Biochemist: The target is an MGMT family protein from Brevibacterium, possibly a single domain of it: MKQHAEPDDERHLAVRDAVRSVPAGAVATYGDIGKMVGIGPRQAGRLVGMNADRAPWWRVVYADGSPATCHSGTAPSLLQAEGVGFDGTRVDMRAHRFANRVEDGTDDRVESDAHRQGRSATSAR

The starting antibody Fv, numbered sequentially along each chain, is: VH: QVQLVQSGAEVKKPGSSVKVSCKASGGTFSKYSIIWVRQAPGQGLEWMGRIIIPRDTINYAQKFQGRVTITADKSTTTAYMELSSLRSEDTAVYYCARGGAFYPTRGLDDWGQGTLVTVSS VL: DIQMTQSPSTLSASVGDRVTITCRASQSVSSWLAWYQQKPGKAPKLLIYKASSLQSGVPSRFSGSGSGTEFTLTISSLQPDDFATYYCQQLYDVPHTFGQGTKLEIK

Structural biologist: All structures and outcomes here are computed predictions, and none has been checked by experiment.

Biochemist: What does heavy arginine 55 to leucine do?

Structural biologist: Predicted affinity increases. Leucine gives up the target's Ser21 and Val102, keeps Met36 and Phe98, and adds Asn100. An uncharged side chain probably suits this partly hydrophobic patch better. Leucine is carried forward.

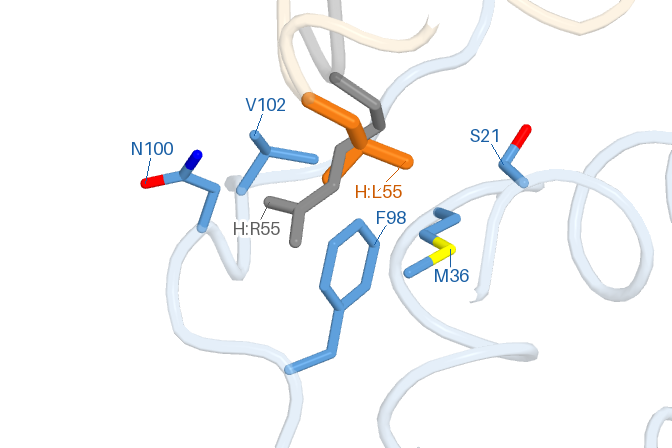
Heavy arginine 55 to leucine near target Met36 and Phe98, with the old side chain gray, the new orange and the target blue. Dashes in these pictures mark polar contacts in a single prediction; only those that persist from model to model count as bonds in the text.

Biochemist: And heavy arginine 106 to asparagine?

Structural biologist: It is a much poorer predicted binder. Arginine lies against the target's Arg109, while asparagine, perhaps too short and polar, makes no lasting contact.

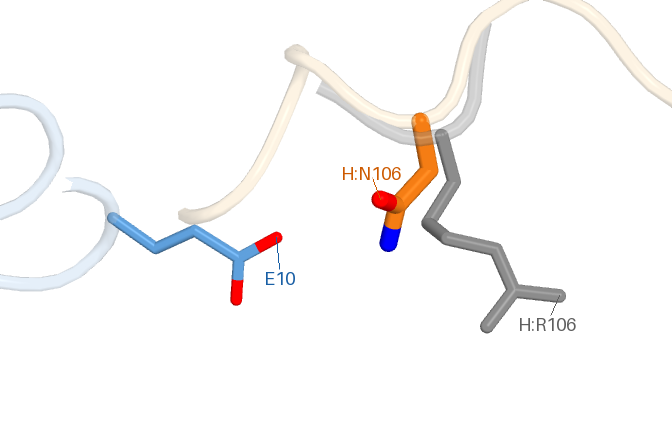
Heavy arginine 106 to asparagine near target Glu10, with the old binder overlaid on the new pose.

Biochemist: What about heavy isoleucine 52 to proline, threonine 57 to glutamine and glycine 100 to serine, with light aspartate 93 to proline?

Structural biologist: Predicted affinity falls sharply, and no reliable pose emerges. In the running best, light Asp93 forms salt bridges with the target's Arg16 and Arg20, which proline cannot do, but the blame can't be assigned to one substitution.

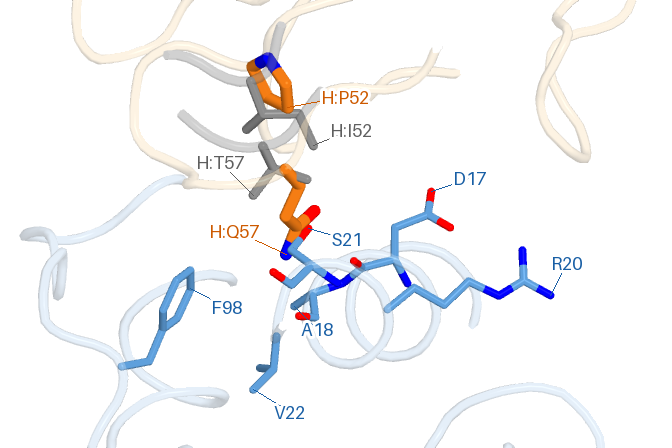
Heavy substitutions at 52 and 57, overlaid on the earlier pose near target Asp17 and Ser21.

Biochemist: Heavy leucine 55 to glycine, with light serine 31 to arginine?

Structural biologist: Predicted affinity is about the same. Glycine only grazes the target's Phe98 and Arg101, and arginine just brushes Asp8, so leucine's packing seems dispensable. The running best stands.

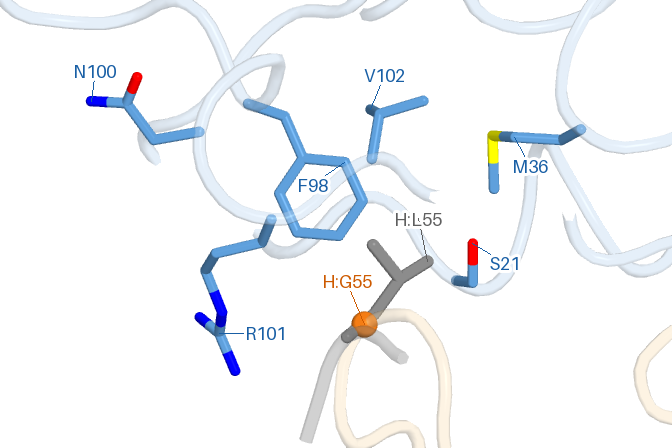
Heavy leucine 55 to glycine beside target Met36, Phe98 and Arg101.

Biochemist: Take heavy leucine 55 to asparagine, threonine 105 to serine and arginine 106 to leucine, plus light histidine 96 to leucine.

Structural biologist: This is a better predicted binder. Heavy Asn55 hydrogen-bonds to the target's Ser21 while still touching Phe98. Heavy Leu106 rests on target Glu10 and Arg109, bonding to the latter through its own backbone. Heavy Ser105 loses threonine's bond to target Glu10, and light 96 stays out of contact. Credit is shared, and all four are kept.

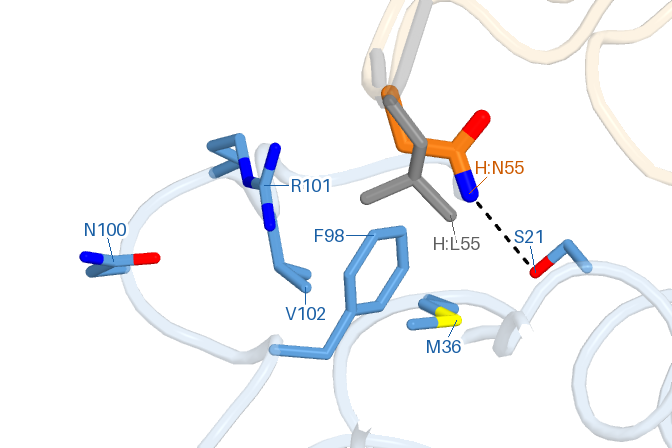
Heavy leucine 55 to asparagine beside target Ser21 and Phe98.

Biochemist: How does heavy phenylalanine 102 to tryptophan fare?

Structural biologist: Predicted affinity hardly moves. Both rings cover the target's Ala18, Met36, Val37 and Gly105, and tryptophan also reaches Ala14, Asp17 and Ser21. The extra contact brings no evident gain, so phenylalanine stays.

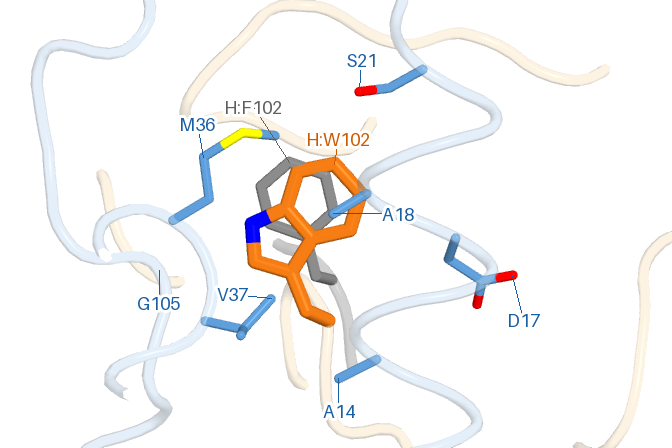
Heavy phenylalanine 102 to tryptophan among target Ala18, Met36 and Val37.

Biochemist: And heavy glycine 100 to serine alone?

Structural biologist: That is expected to hurt badly. Serine gains a hydrogen bond to the target's Asp107, which glycine only skims, but the pose shifts. Heavy Asn55 loses target Ser21, and heavy Pro54 and Lys74 lose Glu103. The loop may need glycine's small size or flexibility.

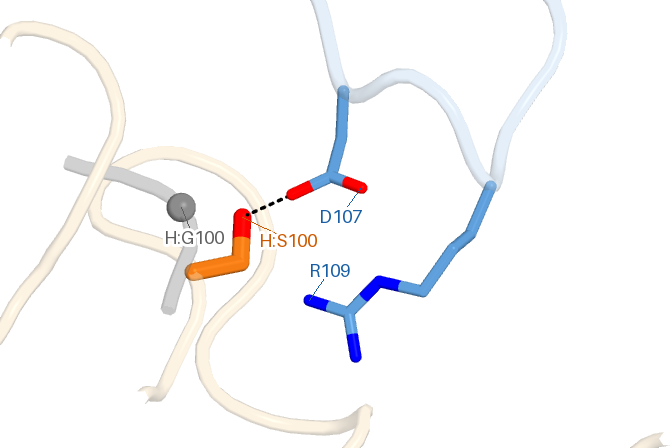
Heavy glycine 100 to serine beside target Asp107 and Arg109.

Biochemist: What of heavy proline 54 to arginine, tyrosine 103 to valine, proline 104 to glutamate and leucine 106 to glycine?

Structural biologist: Predicted affinity is far lower, and the binder moves. Heavy Tyr103 spans the target's Glu10, Arg11, Ala14, Val37, Asp107 and Val110, whereas valine reaches only Ala14. Heavy Gly106 keeps just the backbone bond to target Arg109. Lost packing is a plausible cause, though no substitution is isolated.

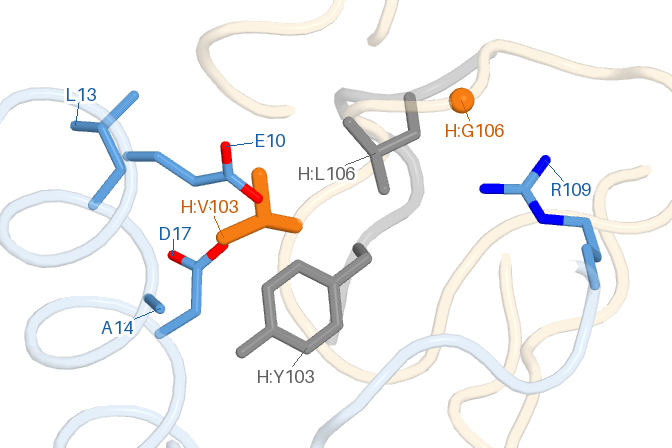
Heavy substitutions at 103 and 106 near target Ala14 and Arg109, with the old binder overlaid on the new pose.

Biochemist: Heavy glycine 100 to threonine, with light serine 30 to aspartate?

Structural biologist: Predicted affinity decreases steeply. Threonine presses on the target's Asp107, and heavy Tyr103 loses its contact there, again suggesting little room at heavy 100. Light Asp30 makes no steady contact and may be repelled by the acidic stretch around target Glu6.

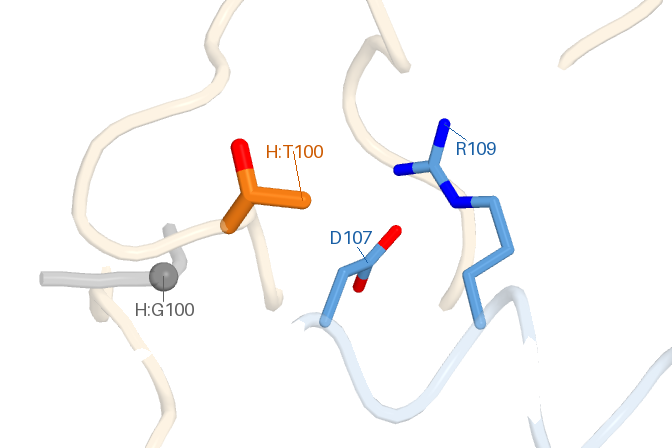
Heavy glycine 100 to threonine beside target Asp107 and Arg109.

Biochemist: How about heavy proline 54 to tyrosine and light serine 30 to leucine?

Structural biologist: The pair is expected to help. Proline touches the target's Glu103 and Gly105. Tyrosine covers Met36, Arg101 and Gly105, bonds to Glu103's backbone, and uses its own backbone to bond to Arg101. Light Leu30 settles on target Glu6 and Asp8, where serine makes only glancing contact. Either may contribute, and both join the running best.

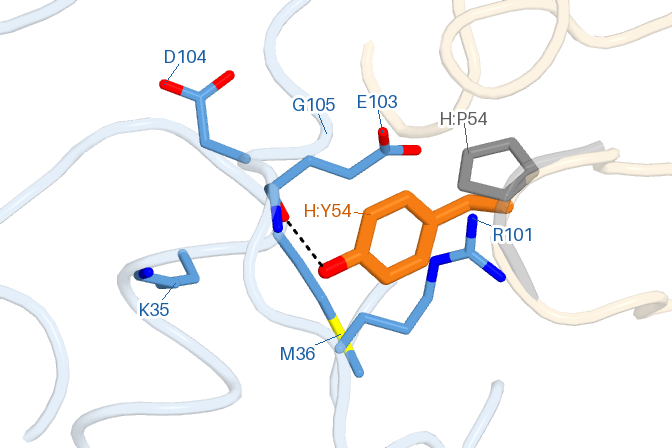
Heavy proline 54 to tyrosine among target Met36, Arg101 and Glu103.

Biochemist: Heavy glycine 99 to leucine, with light tyrosine 92 to proline?

Structural biologist: Predicted affinity drops a long way, with no dependable pose. Light Tyr92 packs against the target's Glu6 and Leu13 and bonds to Glu6 and Arg16. Proline probably cannot replace it, and leucine may crowd the heavy loop.

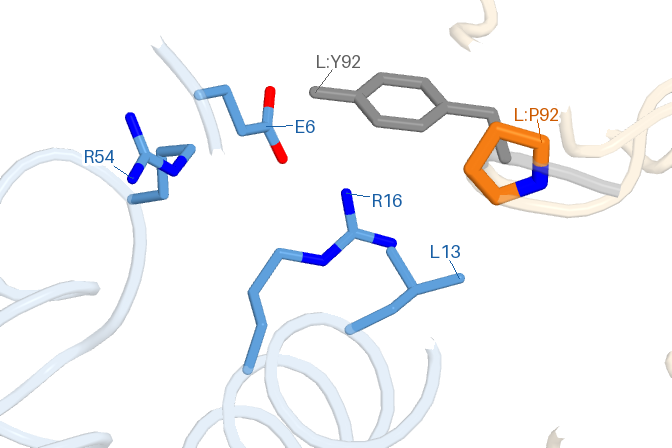
Light tyrosine 92 to proline, overlaid on the earlier pose near target Glu6, Leu13 and Arg16.

Biochemist: Consider heavy tyrosine 54 to arginine, asparagine 55 to isoleucine and phenylalanine 102 to isoleucine, with light serine 31 to isoleucine.

Structural biologist: It is a far poorer predicted binder and cannot be placed with confidence. It removes the aromatic rings on the target's Met36 and the polar groups bonding to Ser21 and Asp8. Any of those losses could matter.

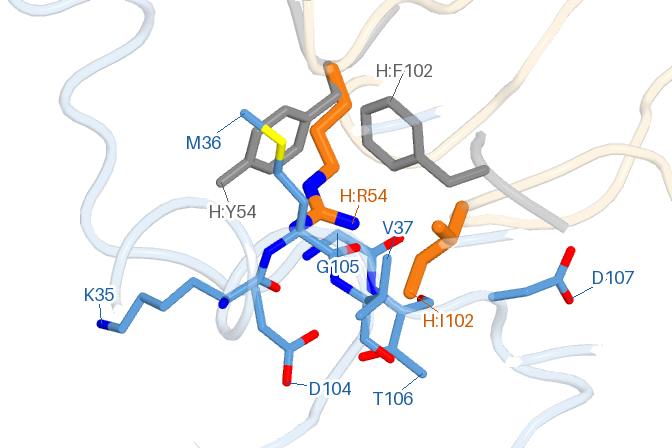
Heavy substitutions at 54 and 102, overlaid on the earlier pose near target Met36 and Gly105.

Biochemist: And heavy lysine 31 to arginine, serine 105 to leucine, leucine 106 to tryptophan and aspartate 109 to serine?

Structural biologist: Predicted affinity is much lower, and the pose shifts. The salt bridges from heavy 31 to target Asp104 and heavy 109 to target Arg109 disappear. Tryptophan lies on target Glu10, without leucine's hold on Asp107 and Arg109. Together these probably loosen the grip on that loop.

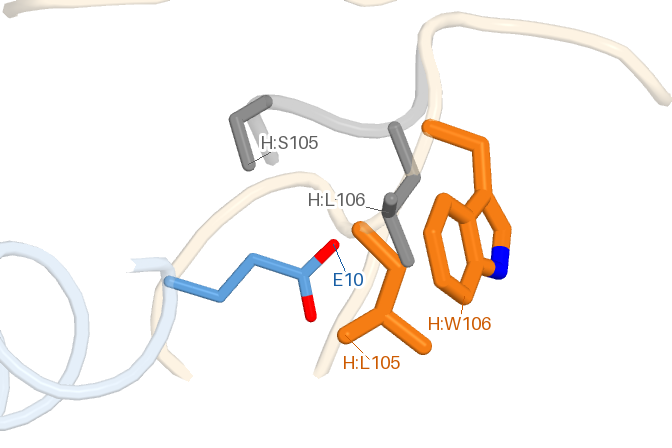
Heavy substitutions at 105 and 106 near target Glu10, with the old binder overlaid on the new pose.

Biochemist: Heavy serine 30 to threonine and arginine 98 to tyrosine?

Structural biologist: They are expected to hurt greatly, leaving no trustworthy pose. Tyrosine cannot reproduce heavy Arg98's salt bridge to the target's Asp107. That is the likelier cause, though threonine might disturb serine's bond to target Glu103.

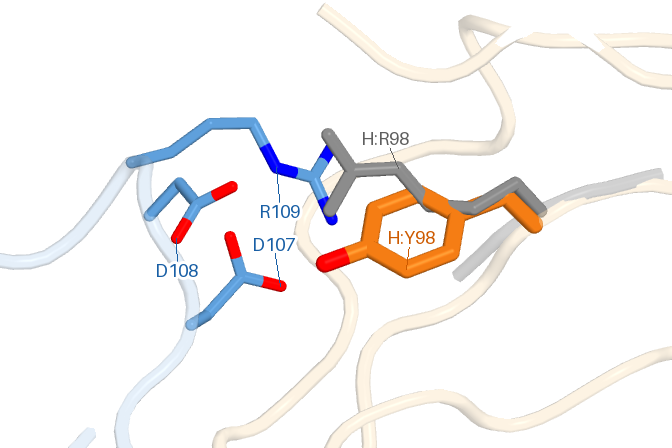
Heavy arginine 98 to tyrosine, overlaid on the earlier pose near target Asp107 and Arg109.

Biochemist: What about heavy asparagine 55 to arginine and leucine 106 to tyrosine?

Structural biologist: Predicted affinity decreases sharply, and the placement is uncertain. The pair replaces asparagine's bond to the target's Ser21 and leucine's fit against Asp107 and Arg109, with no reliable view of what takes over.

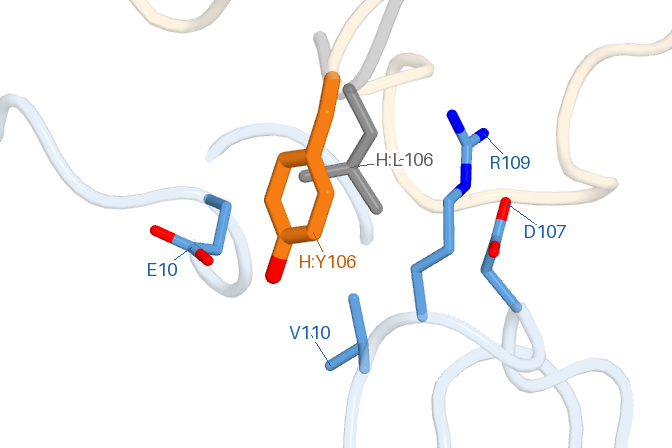
Heavy leucine 106 to tyrosine, overlaid on the earlier pose near target Asp107 and Arg109.

Biochemist: And heavy leucine 106 to tyrosine with light serine 31 to isoleucine?

Structural biologist: Predicted affinity is lower. Tyrosine leaves the target's Asp107, keeps Arg109, and adds Glu10, Val110 and Asp113. Isoleucine touches target Asp8 without serine's hydrogen bond, and light Leu30 and Tyr92 lose Glu6. The light chain's losses may outweigh the gains. This milder decline also points to heavy Arg55 as a problem in the previous round.

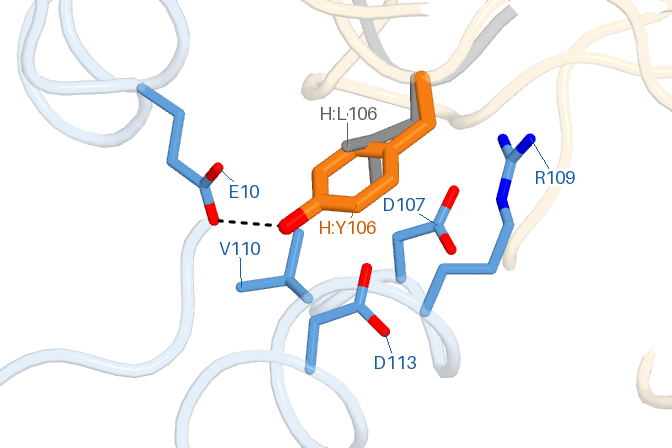
Heavy leucine 106 to tyrosine among target Glu10, Arg109 and Val110.

Biochemist: Which design is best overall?

Structural biologist: The one from round ten, with heavy Tyr54, Asn55, Ser105 and Leu106 and light Leu30 and Leu96. Its predicted affinity is far higher than the starting design's, and its interface is confidently modelled: VH: QVQLVQSGAEVKKPGSSVKVSCKASGGTFSKYSIIWVRQAPGQGLEWMGRIIIYNDTINYAQKFQGRVTITADKSTTTAYMELSSLRSEDTAVYYCARGGAFYPSLGLDDWGQGTLVTVSS VL: DIQMTQSPSTLSASVGDRVTITCRASQSVLSWLAWYQQKPGKAPKLLIYKASSLQSGVPSRFSGSGSGTEFTLTISSLQPDDFATYYCQQLYDVPLTFGQGTKLEIK

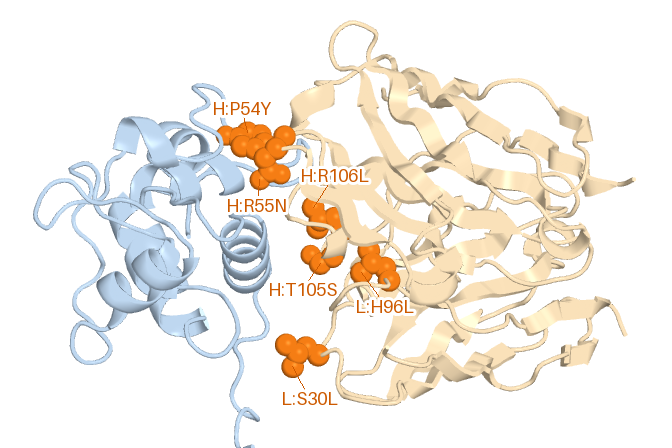
The whole final complex, target pale blue and binder pale orange, with side chains that differ from the start as orange spheres.

Biochemist: So what does this target want?

Structural biologist: The predictions favor aromatic rings at heavy 54, 102 and 103, covering the target's surface around Ala14, Met36 and Val37. They favor an uncharged residue at heavy 55, and leucine at heavy 106 against target Asp107 and Arg109. Opposite charges line that loop, with heavy Lys31, Arg98 and Asp109 meeting target Asp104, Asp107 and Arg109. Light Leu30, Ser31, Trp32 and Tyr92 supply packing and hydrogen bonds from target Glu6 to Arg16, and light Asp93 pairs with target Arg20.

The clearest things to avoid are replacing heavy Gly100, arginine at heavy 55 and asparagine at heavy 106. Removing the aromatics or salt bridges, or putting proline at light 92 or 93, also looks unfavorable, though that evidence comes only from combined substitutions.